Substitutions in a minibinder against a PKD domain-containing protein

The target is a PKD domain-containing protein from Microbacteriaceae.

Target sequence: MTIEEVASFFVERPRQSMEPDGWAIVGLDANFIAAASRHTRSATLLGAPAEVRFSPLRYDWSYGDGVTRQAHGPGATWATLQLSEFSPTSTSHAYGSPGTFTVALTVRYSAEYRYAGGPWQPVPGELSAPANDLVVSVLSAQTVLVDQHCGTNPAGPGC

Starting binder sequence: MRKYIVVVEPLPNGNLLALVLDLGSDLMFVFEVPEDDLDEAEEKIEEYYRNNYKSSLYDYIKEKYKGRILKKSNPKKVIEEYLNR

Backbone model:
């Protein structure tokens, strides 16, 4: 079975979200998170199930300011990662100027095929599916207070 | 770590709209401040955060500037709604 034949089973549309929701501060990371999962599609062929299993491989972000990222995982919320708001993550991005940006995500999938409950066989090639776009309002901050150590160590982390 | 962020928007009447994004909660403080008062307000906000007296900050903003506490949200939309009230 070819990748083009597998495409007719239609990958479930991935989603993306961000925190903060819909906005960011210049110079501080905004956290972009994908929702995509391994899933199976099936049809009946000659009286038995024909099944395709899609597995996410890579996450291609375009942050709308000319910067792109190819990530190997979907990311997670700051809360899940036990990080403070505006912390860098594996899927985060910090904008260098204020403005409105459109963020695009394309998820790349591998596929496996089986017929009539037989063993899964790899399908050569990859499929991609676009997620929903995000529109990000990026604002400049006038004052940002960090850890008290910035007042005594201006060269320290987060300063 | 960051404790708060201030976003400031000039208003048509010559005042400023200050949005204080609290990074320890899901709250933000919104108040209109005369331009000449901004440095004093920022010093008071910094003092309250350094001394961990956030409950007092609400009283200061409400009493002096008739400010509000909102759920932290998109500052651009908050500014737009303020301008259109």
């Amino acid at each position: 079975m070819t990748i083009e034949e597998v495409a007719s089973f239609f990958v479930e549309r991935p989603r993306q979200s961000m925190e903060p929701d819909g906005w960011a501060i210049v110079g501080l990371d905004a956290n972009f998170i994908a929702a995509a999962s391994r899933h199976t599609r099936s049809a009946t062929l000659l009286g038995a199930p024909a099944e395709v299993r899609f597995s996410p491989l890579r996450y291609d972000w375009s942050y709308g300011d000319g910067v792109t990222r190819q990530a190997h995982g979907p990311g997670a919320t700051w809360a899940t990662l036990q990080l403070s708001e505006f912390s860098p993550t594996s899927t985060s991005h910090a904008y260098g100027s204020p403005g409105t940006f459109t963020v695009a995500l394309t998820v790349r999938y591998s596929a496996e095929y089986r017929y009539a409950g037989g063993p899964w066989q790899p399908v050569p090639g990859e499929l991609s599916a676009p997620a929903n776009d995000l529109v990000v309002s990026v604002l400049s901050a006038q004052t940002v207070l960090v850890d008290q150590h910035c007042g005594t160590n201006p060269a320290g982390p987060g300063c | 770590m960051r404790k708060y962020i201030v976003v400031v928007e000039p208003l048509p009447n010559g005042n400023l709209l200050a949005l204080v994004l609290d990074l320890g909660s899901d709250l933000m403080f919104v108040f209109e401040v005369p331009e000449d008062d901004l440095d004093e307000a920022e010093e008071k906000i910094e003092e309250y955060y350094r001394n961990n007296y956030k409950s007092s900050l609400y009283d200061y903003i409400k009493e002096k500037y008739k400010g509000r506490i909102l759920k932290k949200s998109n500052p651009k939309k908050v500014i737009e709604e303020y301008l259109n009230r």

All structures and all changes in binding described here come from computation, and none has been measured.

1. Following Leu38Lys in the binder's first helix, the complex with the target is predicted to be about equally stable. Leu38 only grazes the target's Gln142, and the lysine finds no lasting partner. The backbone hydrogen bond from binder Val6 to target Thr143 also drops out of the model, at no evident cost. The starting sequence remains the working design.

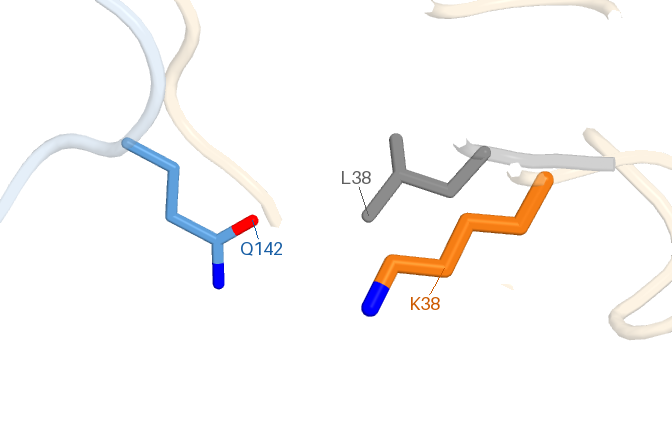
Leu38Lys beside target Gln142, with the old side chain in gray, the new one in orange and target residues in blue. Throughout, dashed lines are the polar contacts of just the one model drawn; the text follows the consensus of the predictions, so the two can differ.

2. The Val6Ser mutant is classified as affinity-neutral in the prediction. Val6, on the binder's first strand, forms backbone hydrogen bonds with target Gln142 and Thr143 and rests its side chain against Thr143. Serine keeps the backbone pairing and trades the packing for a hydrogen bond to the Thr143 backbone. The main chain seems to matter more here than the side chain does. Val6 stays.

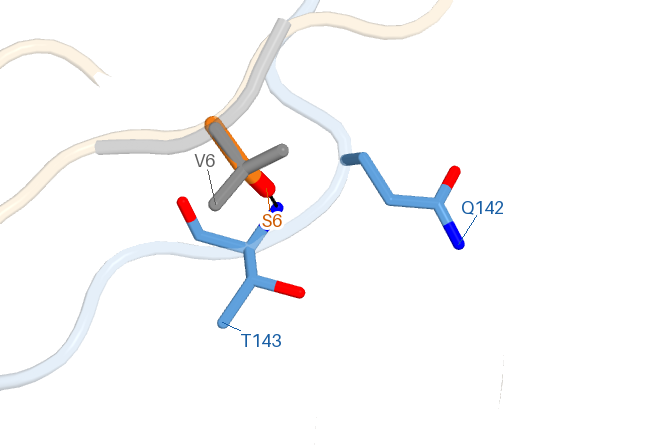
Val6Ser with target Gln142 and Thr143.

3. Computed against the working design, Asn74Pro is strongly negative for binding. Asn74 lies in the loop just before the binder's third helix, against target Trp23. With proline, no reliable bound arrangement emerges, so there are no new contacts to read. Proline restricts the backbone and lacks an amide hydrogen, and next to the existing Pro75 it may distort the loop that meets the tryptophan. The mutant is dropped.

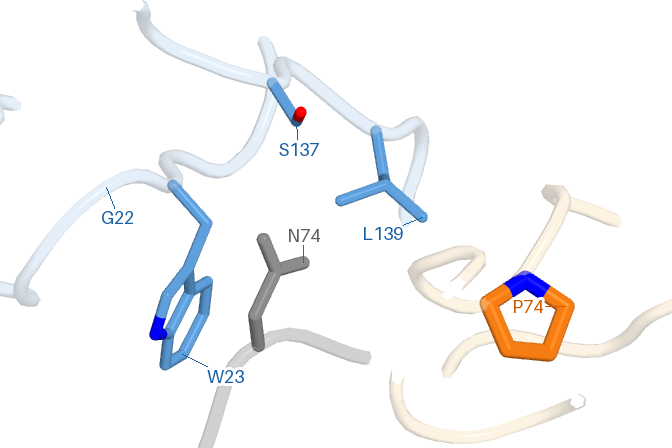
Asn74Pro laid onto the earlier design's pose, with target Gly22, Trp23, Ser137 and Leu139.

4. Val6Ile leaves predicted binding essentially where it is. Like valine, isoleucine pairs through its backbone with target Gln142 and Thr143 and packs against Thr143. Both residues are beta-branched and suit a strand, and the extra carbon reaches no new partner. Together with the serine result, this suggests that the position accepts some variety as long as the strand pairing holds. The working design is unchanged.

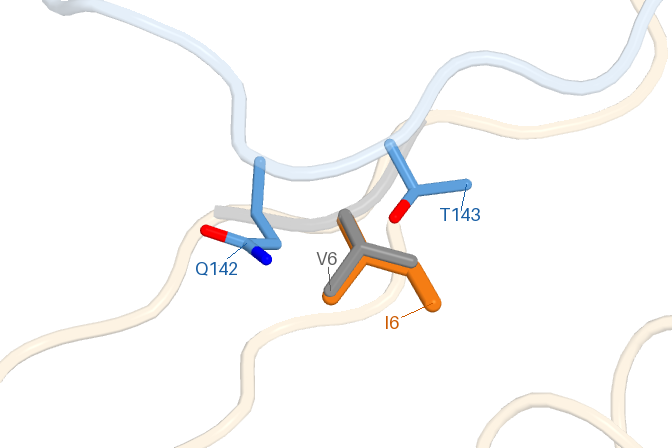
Val6Ile with target Gln142 and Thr143.

5. The predicted effect of Lys76Tyr on binding, judged against the working design, is neutral. Lys76, in the binder's third helix, lies against target Leu139. Tyrosine keeps that contact, extends to Ser137 and hydrogen-bonds to the backbone of Val138. The added contacts bring no clear gain, perhaps because at an exposed edge they largely replace interactions with water. Lys76 is retained.

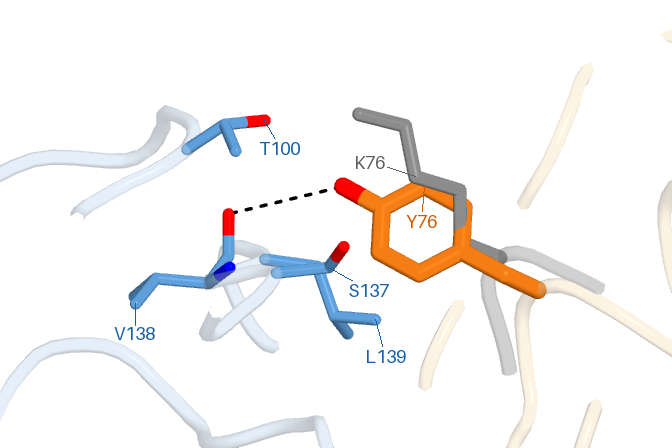
Lys76Tyr with target Thr100, Ser137, Val138 and Leu139.

6. On this prediction, Leu38Phe would make binding about the same. The faint touch between leucine and target Gln142 gives way to a ring with no steady target contact. Since neither a charged nor an aromatic side chain engages the target from here, this helix position appears to lie outside the useful interface. The substitution is not kept.

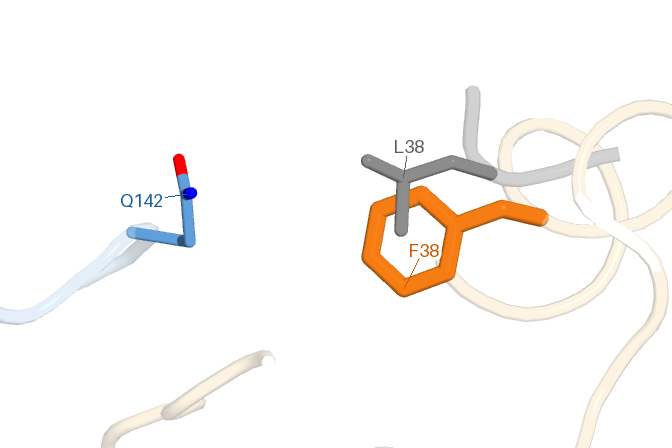
Leu38Phe beside target Gln142.

7. Following Leu23Lys, the modelled complex is less stable. Leu23 sits in a binder loop and packs against target Phe86. Lysine still reaches the ring, but it offers a flexible chain with a charged tip in place of a branched hydrocarbon, and it makes no salt bridge with the neighboring target Glu85. The likely reading is that Phe86 prefers a fully nonpolar partner. Leu23 stays.

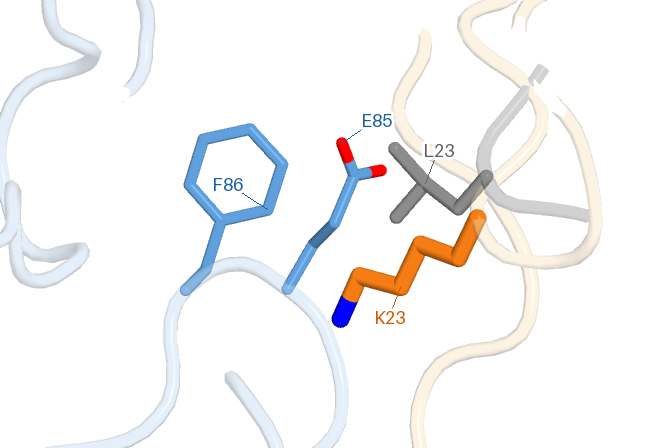
Leu23Lys with target Glu85 and Phe86.

8. The prediction classes Ile5Asn as severely affinity-reducing. From the binder's first strand, Ile5 fits against a hydrophobic cluster formed by target Leu28, Phe86 and Val144. The asparagine mutant yields no dependable model of the complex. A polar amide would be costly to bury among these side chains, and asparagine is also a poorer strand former, so the packing and the strand may both suffer. The working design keeps Ile5.

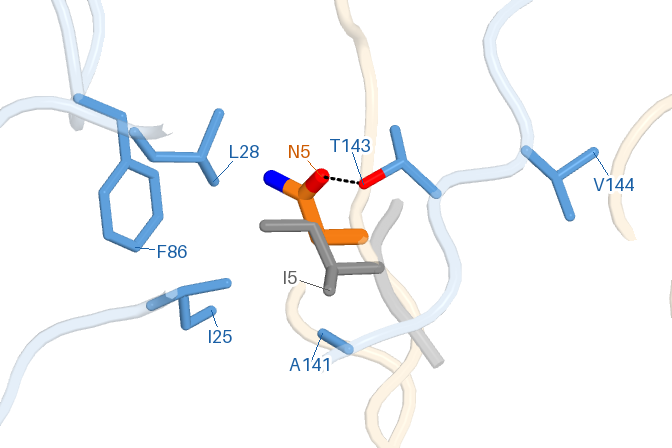
Ile5Asn with target Ile25, Leu28, Phe86, Ala141, Thr143 and Val144.

9. Computed against the working design, Lys3Gly is positive for binding. Lys3, early in the binder's first strand, packs against target Leu145, whereas glycine only brushes Leu145 and Val146. The gains appear at its neighbors: binder Arg2 forms a backbone hydrogen bond with target Asp147, and binder Ile5 now also reaches target Ile25. Removing the long side chain and freeing the backbone may let this end of the strand settle more closely against the target. Lys3Gly is carried forward into the new working design.

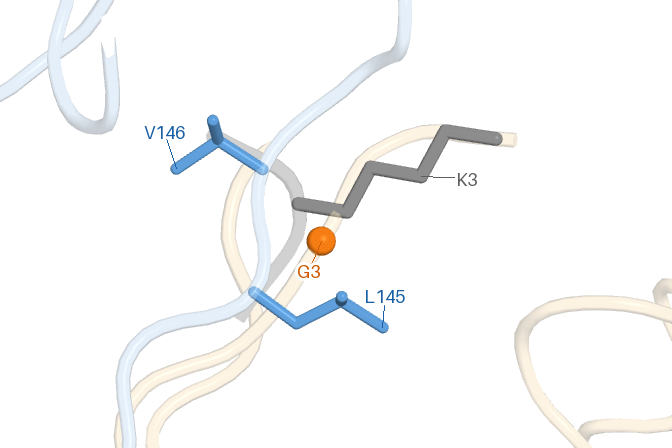
Lys3Gly with target Leu145 and Val146.

10. Ser25Ala pushes predicted binding sharply downward. Ser25, in a binder loop, has only a glancing contact with target Glu85, yet the alanine mutant cannot be placed on the target with confidence. The interface contacts do not explain so large an effect. One possibility is that the serine hydroxyl helps shape the loop that presents binder Leu23 to target Phe86. Ser25 is retained.

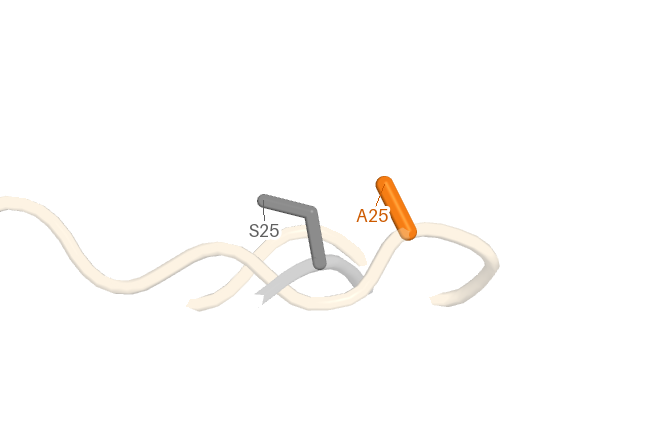
Ser25Ala, with no target residue close enough to be drawn.

11. Judged against the working design, Glu42Leu has a neutral effect on predicted binding. Glu42, on the binder's first helix, hydrogen-bonds to target Gln142 and Thr143 in the current model. Leucine cannot make those bonds and scarcely meets either residue, while binder Tyr4 picks up packing against Thr143. Either the glutamate's bonds are worth little, or the new packing offsets their loss. Glu42 stays.

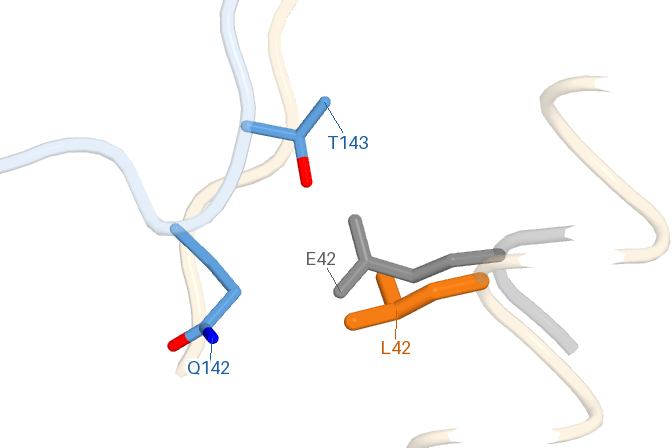
Glu42Leu with target Gln142 and Thr143.

12. On this prediction, Lys77Asp would make no real difference to binding. Neither residue holds a contact with the target from this position in the binder's third helix. The charge reversal goes essentially unnoticed, as is reasonable for a side chain that takes no part in the interface. The working design is unchanged.

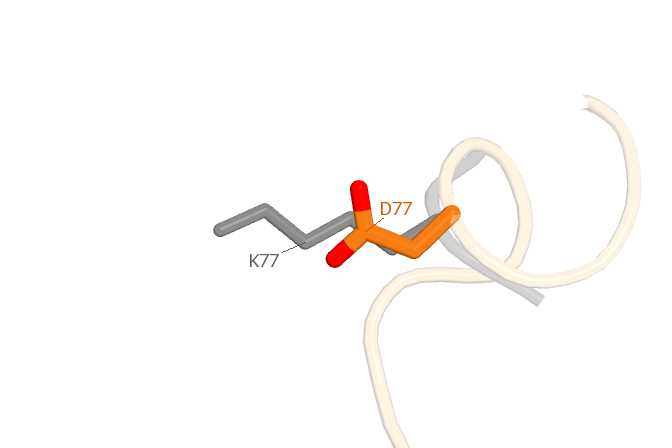
Lys77Asp, with no target residue near enough to appear.

13. Following Tyr4Phe, the complex is expected to be about as stable as before. Tyr4, on the binder's first strand, pairs with the backbone of target Leu145 and packs against that same residue. Phenylalanine does both. The ring and main chain appear to supply what this position contributes, and the hydroxyl seems dispensable. With nothing gained, Tyr4 is kept.

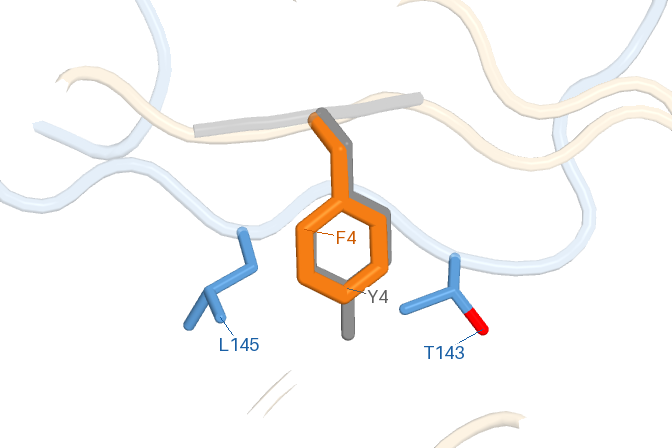
Tyr4Phe with target Thr143 and Leu145.

14. The Glu42Tyr mutant is classified as affinity-reducing in the prediction. The glutamate's hydrogen bonds to target Gln142 and Thr143 give way to marginal contact, and binder Val6 loses its packing against Gln142. Leucine gives up the same hydrogen bonds without penalty, so their loss alone is an unlikely cause. More plausibly, the bulky ring disturbs the fit of the nearby strand, and it brings none of the extra packing seen with leucine. The mutant is set aside.

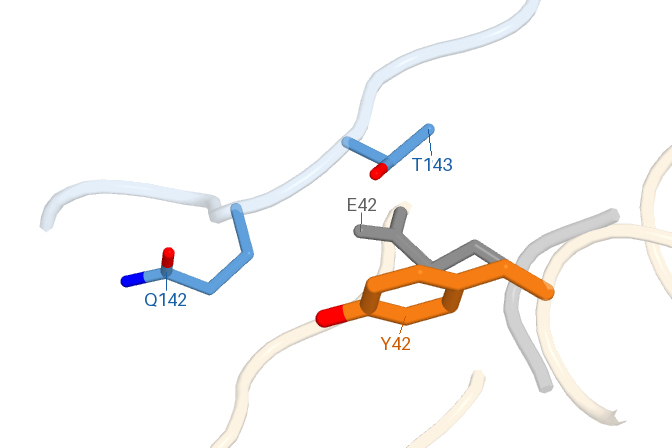
Glu42Tyr with target Gln142 and Thr143.

15. Computed against the working design, Ser73Tyr is flat for binding. Ser73, in the loop before the binder's third helix, just skims target Trp23, and tyrosine does no more despite its aromatic ring. Elsewhere, binder Arg50 gains packing against target Leu145, while binder Arg2 loses its backbone hydrogen bond to target Asp147. These distant shifts may cancel or may simply be minor. Ser73 remains.

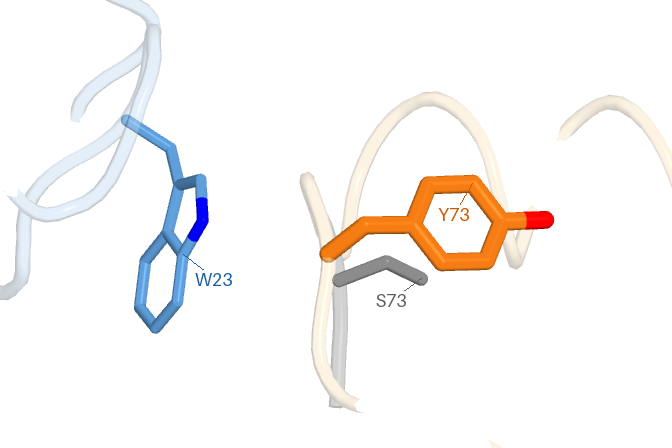
Ser73Tyr beside target Trp23.

16. Val8Met moves predicted binding neither up nor down to any clear degree. Both side chains pack against target Gln142 from the binder's first strand. In the mutant, binder Leu23 gains contact with target Glu85. It also loses several binder-to-target interactions: the Arg2 backbone bond to Asp147, the Val6 packing on Gln142 and the Glu42 hydrogen bond to Thr143. The longer side chain seems to be accommodated by small rearrangements, with no net benefit. Val8 stays.

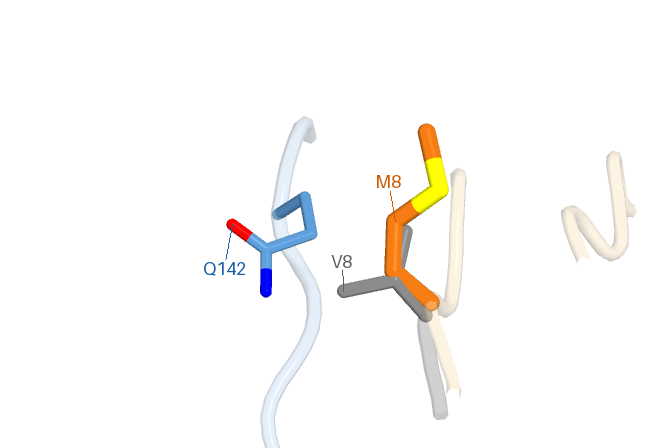
Val8Met beside target Gln142.

17. The predicted effect of Pro75Phe, judged against the working design, is a reduction in binding. Pro75 opens the binder's third helix and packs against target Trp23 and Leu139. Phenylalanine touches both, but the adjacent binder Asn74 loses its contact with Trp23, and the Arg2 backbone bond to target Asp147 disappears. That bond is also absent in neutral mutants, so the local change is the likelier cause. Compact, rigid proline probably starts the helix and seats the loop better than a large ring can. Pro75 is retained.

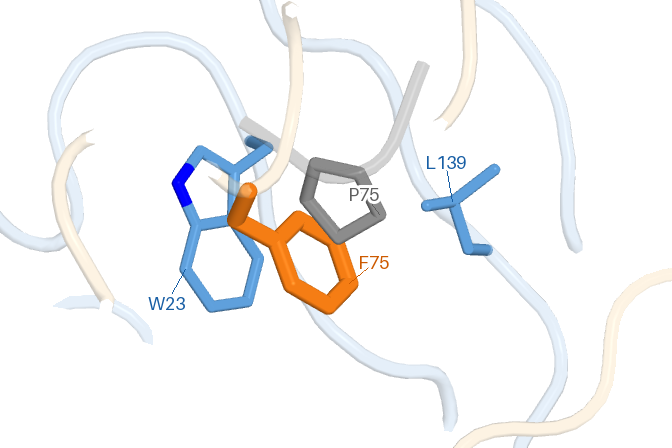
Pro75Phe with target Trp23 and Leu139.

18. On this prediction, Arg2Asn would make binding stronger. In the loop at the binder's N-terminus, arginine and asparagine make the same backbone hydrogen bond with target Asp147. The new contact lies elsewhere, between Arg50 of the binder's first helix and target Leu145. That contact also appears in the neutral Ser73Tyr mutant, although there the Asp147 bond is lost. A shorter, uncharged residue may allow both to hold together, but the contacts explain the gain only in part. Arg2Asn joins the working design.

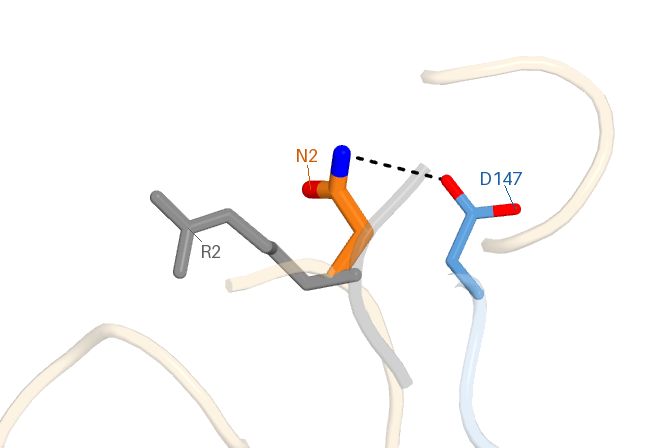
Arg2Asn beside target Asp147.

The best design overall carries Lys3Gly and Arg2Asn. It is predicted to bind far better than the starting design, and its interface is modelled with confidence.

Final binder sequence: MNGYIVVVEPLPNGNLLALVLDLGSDLMFVFEVPEDDLDEAEEKIEEYYRNNYKSSLYDYIKEKYKGRILKKSNPKKVIEEYLNR

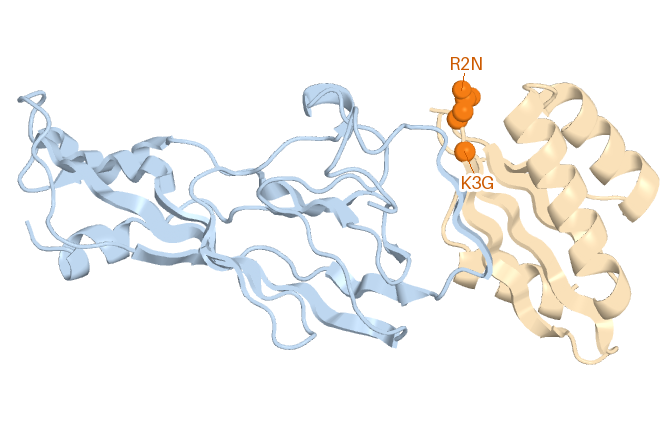
The whole final complex, with the target in pale blue, the binder in pale orange and the side chains that differ from the start as orange spheres.

For this target, the predictions favor a binder strand that pairs with the backbone from Gln142 to Asp147, using binder positions 2, 4 and 6. Position 6 accepts valine, isoleucine or serine, and position 4 accepts tyrosine or phenylalanine against target Leu145. At the strand's N-terminal end, asparagine at 2 and glycine at 3 are preferred to the long, positively charged residues they replace. The models also favor nonpolar side chains at the target's hydrophobic surfaces: binder Ile5 against Ile25, Leu28, Phe86 and Val144, binder Leu23 against Phe86, and binder Pro75 against Trp23 and Leu139. Binder Leu21 and Asn74 complete the cover of Trp23, and binder Lys72 forms a salt bridge with target Glu85, although Leu21 and Lys72 are untested.

The predictions argue against a polar residue at binder position 5, a positive charge at 23, proline at 74, and a large aromatic ring at 42 or 75. They also favor keeping Ser25, despite its minimal contact with the target. The substitutions tried at positions 8, 38, 73, 76 and 77 change predicted binding little, even where they add contacts, so a close fit along the paired strand and the hydrophobic surfaces appears to matter more than extra bulk around them.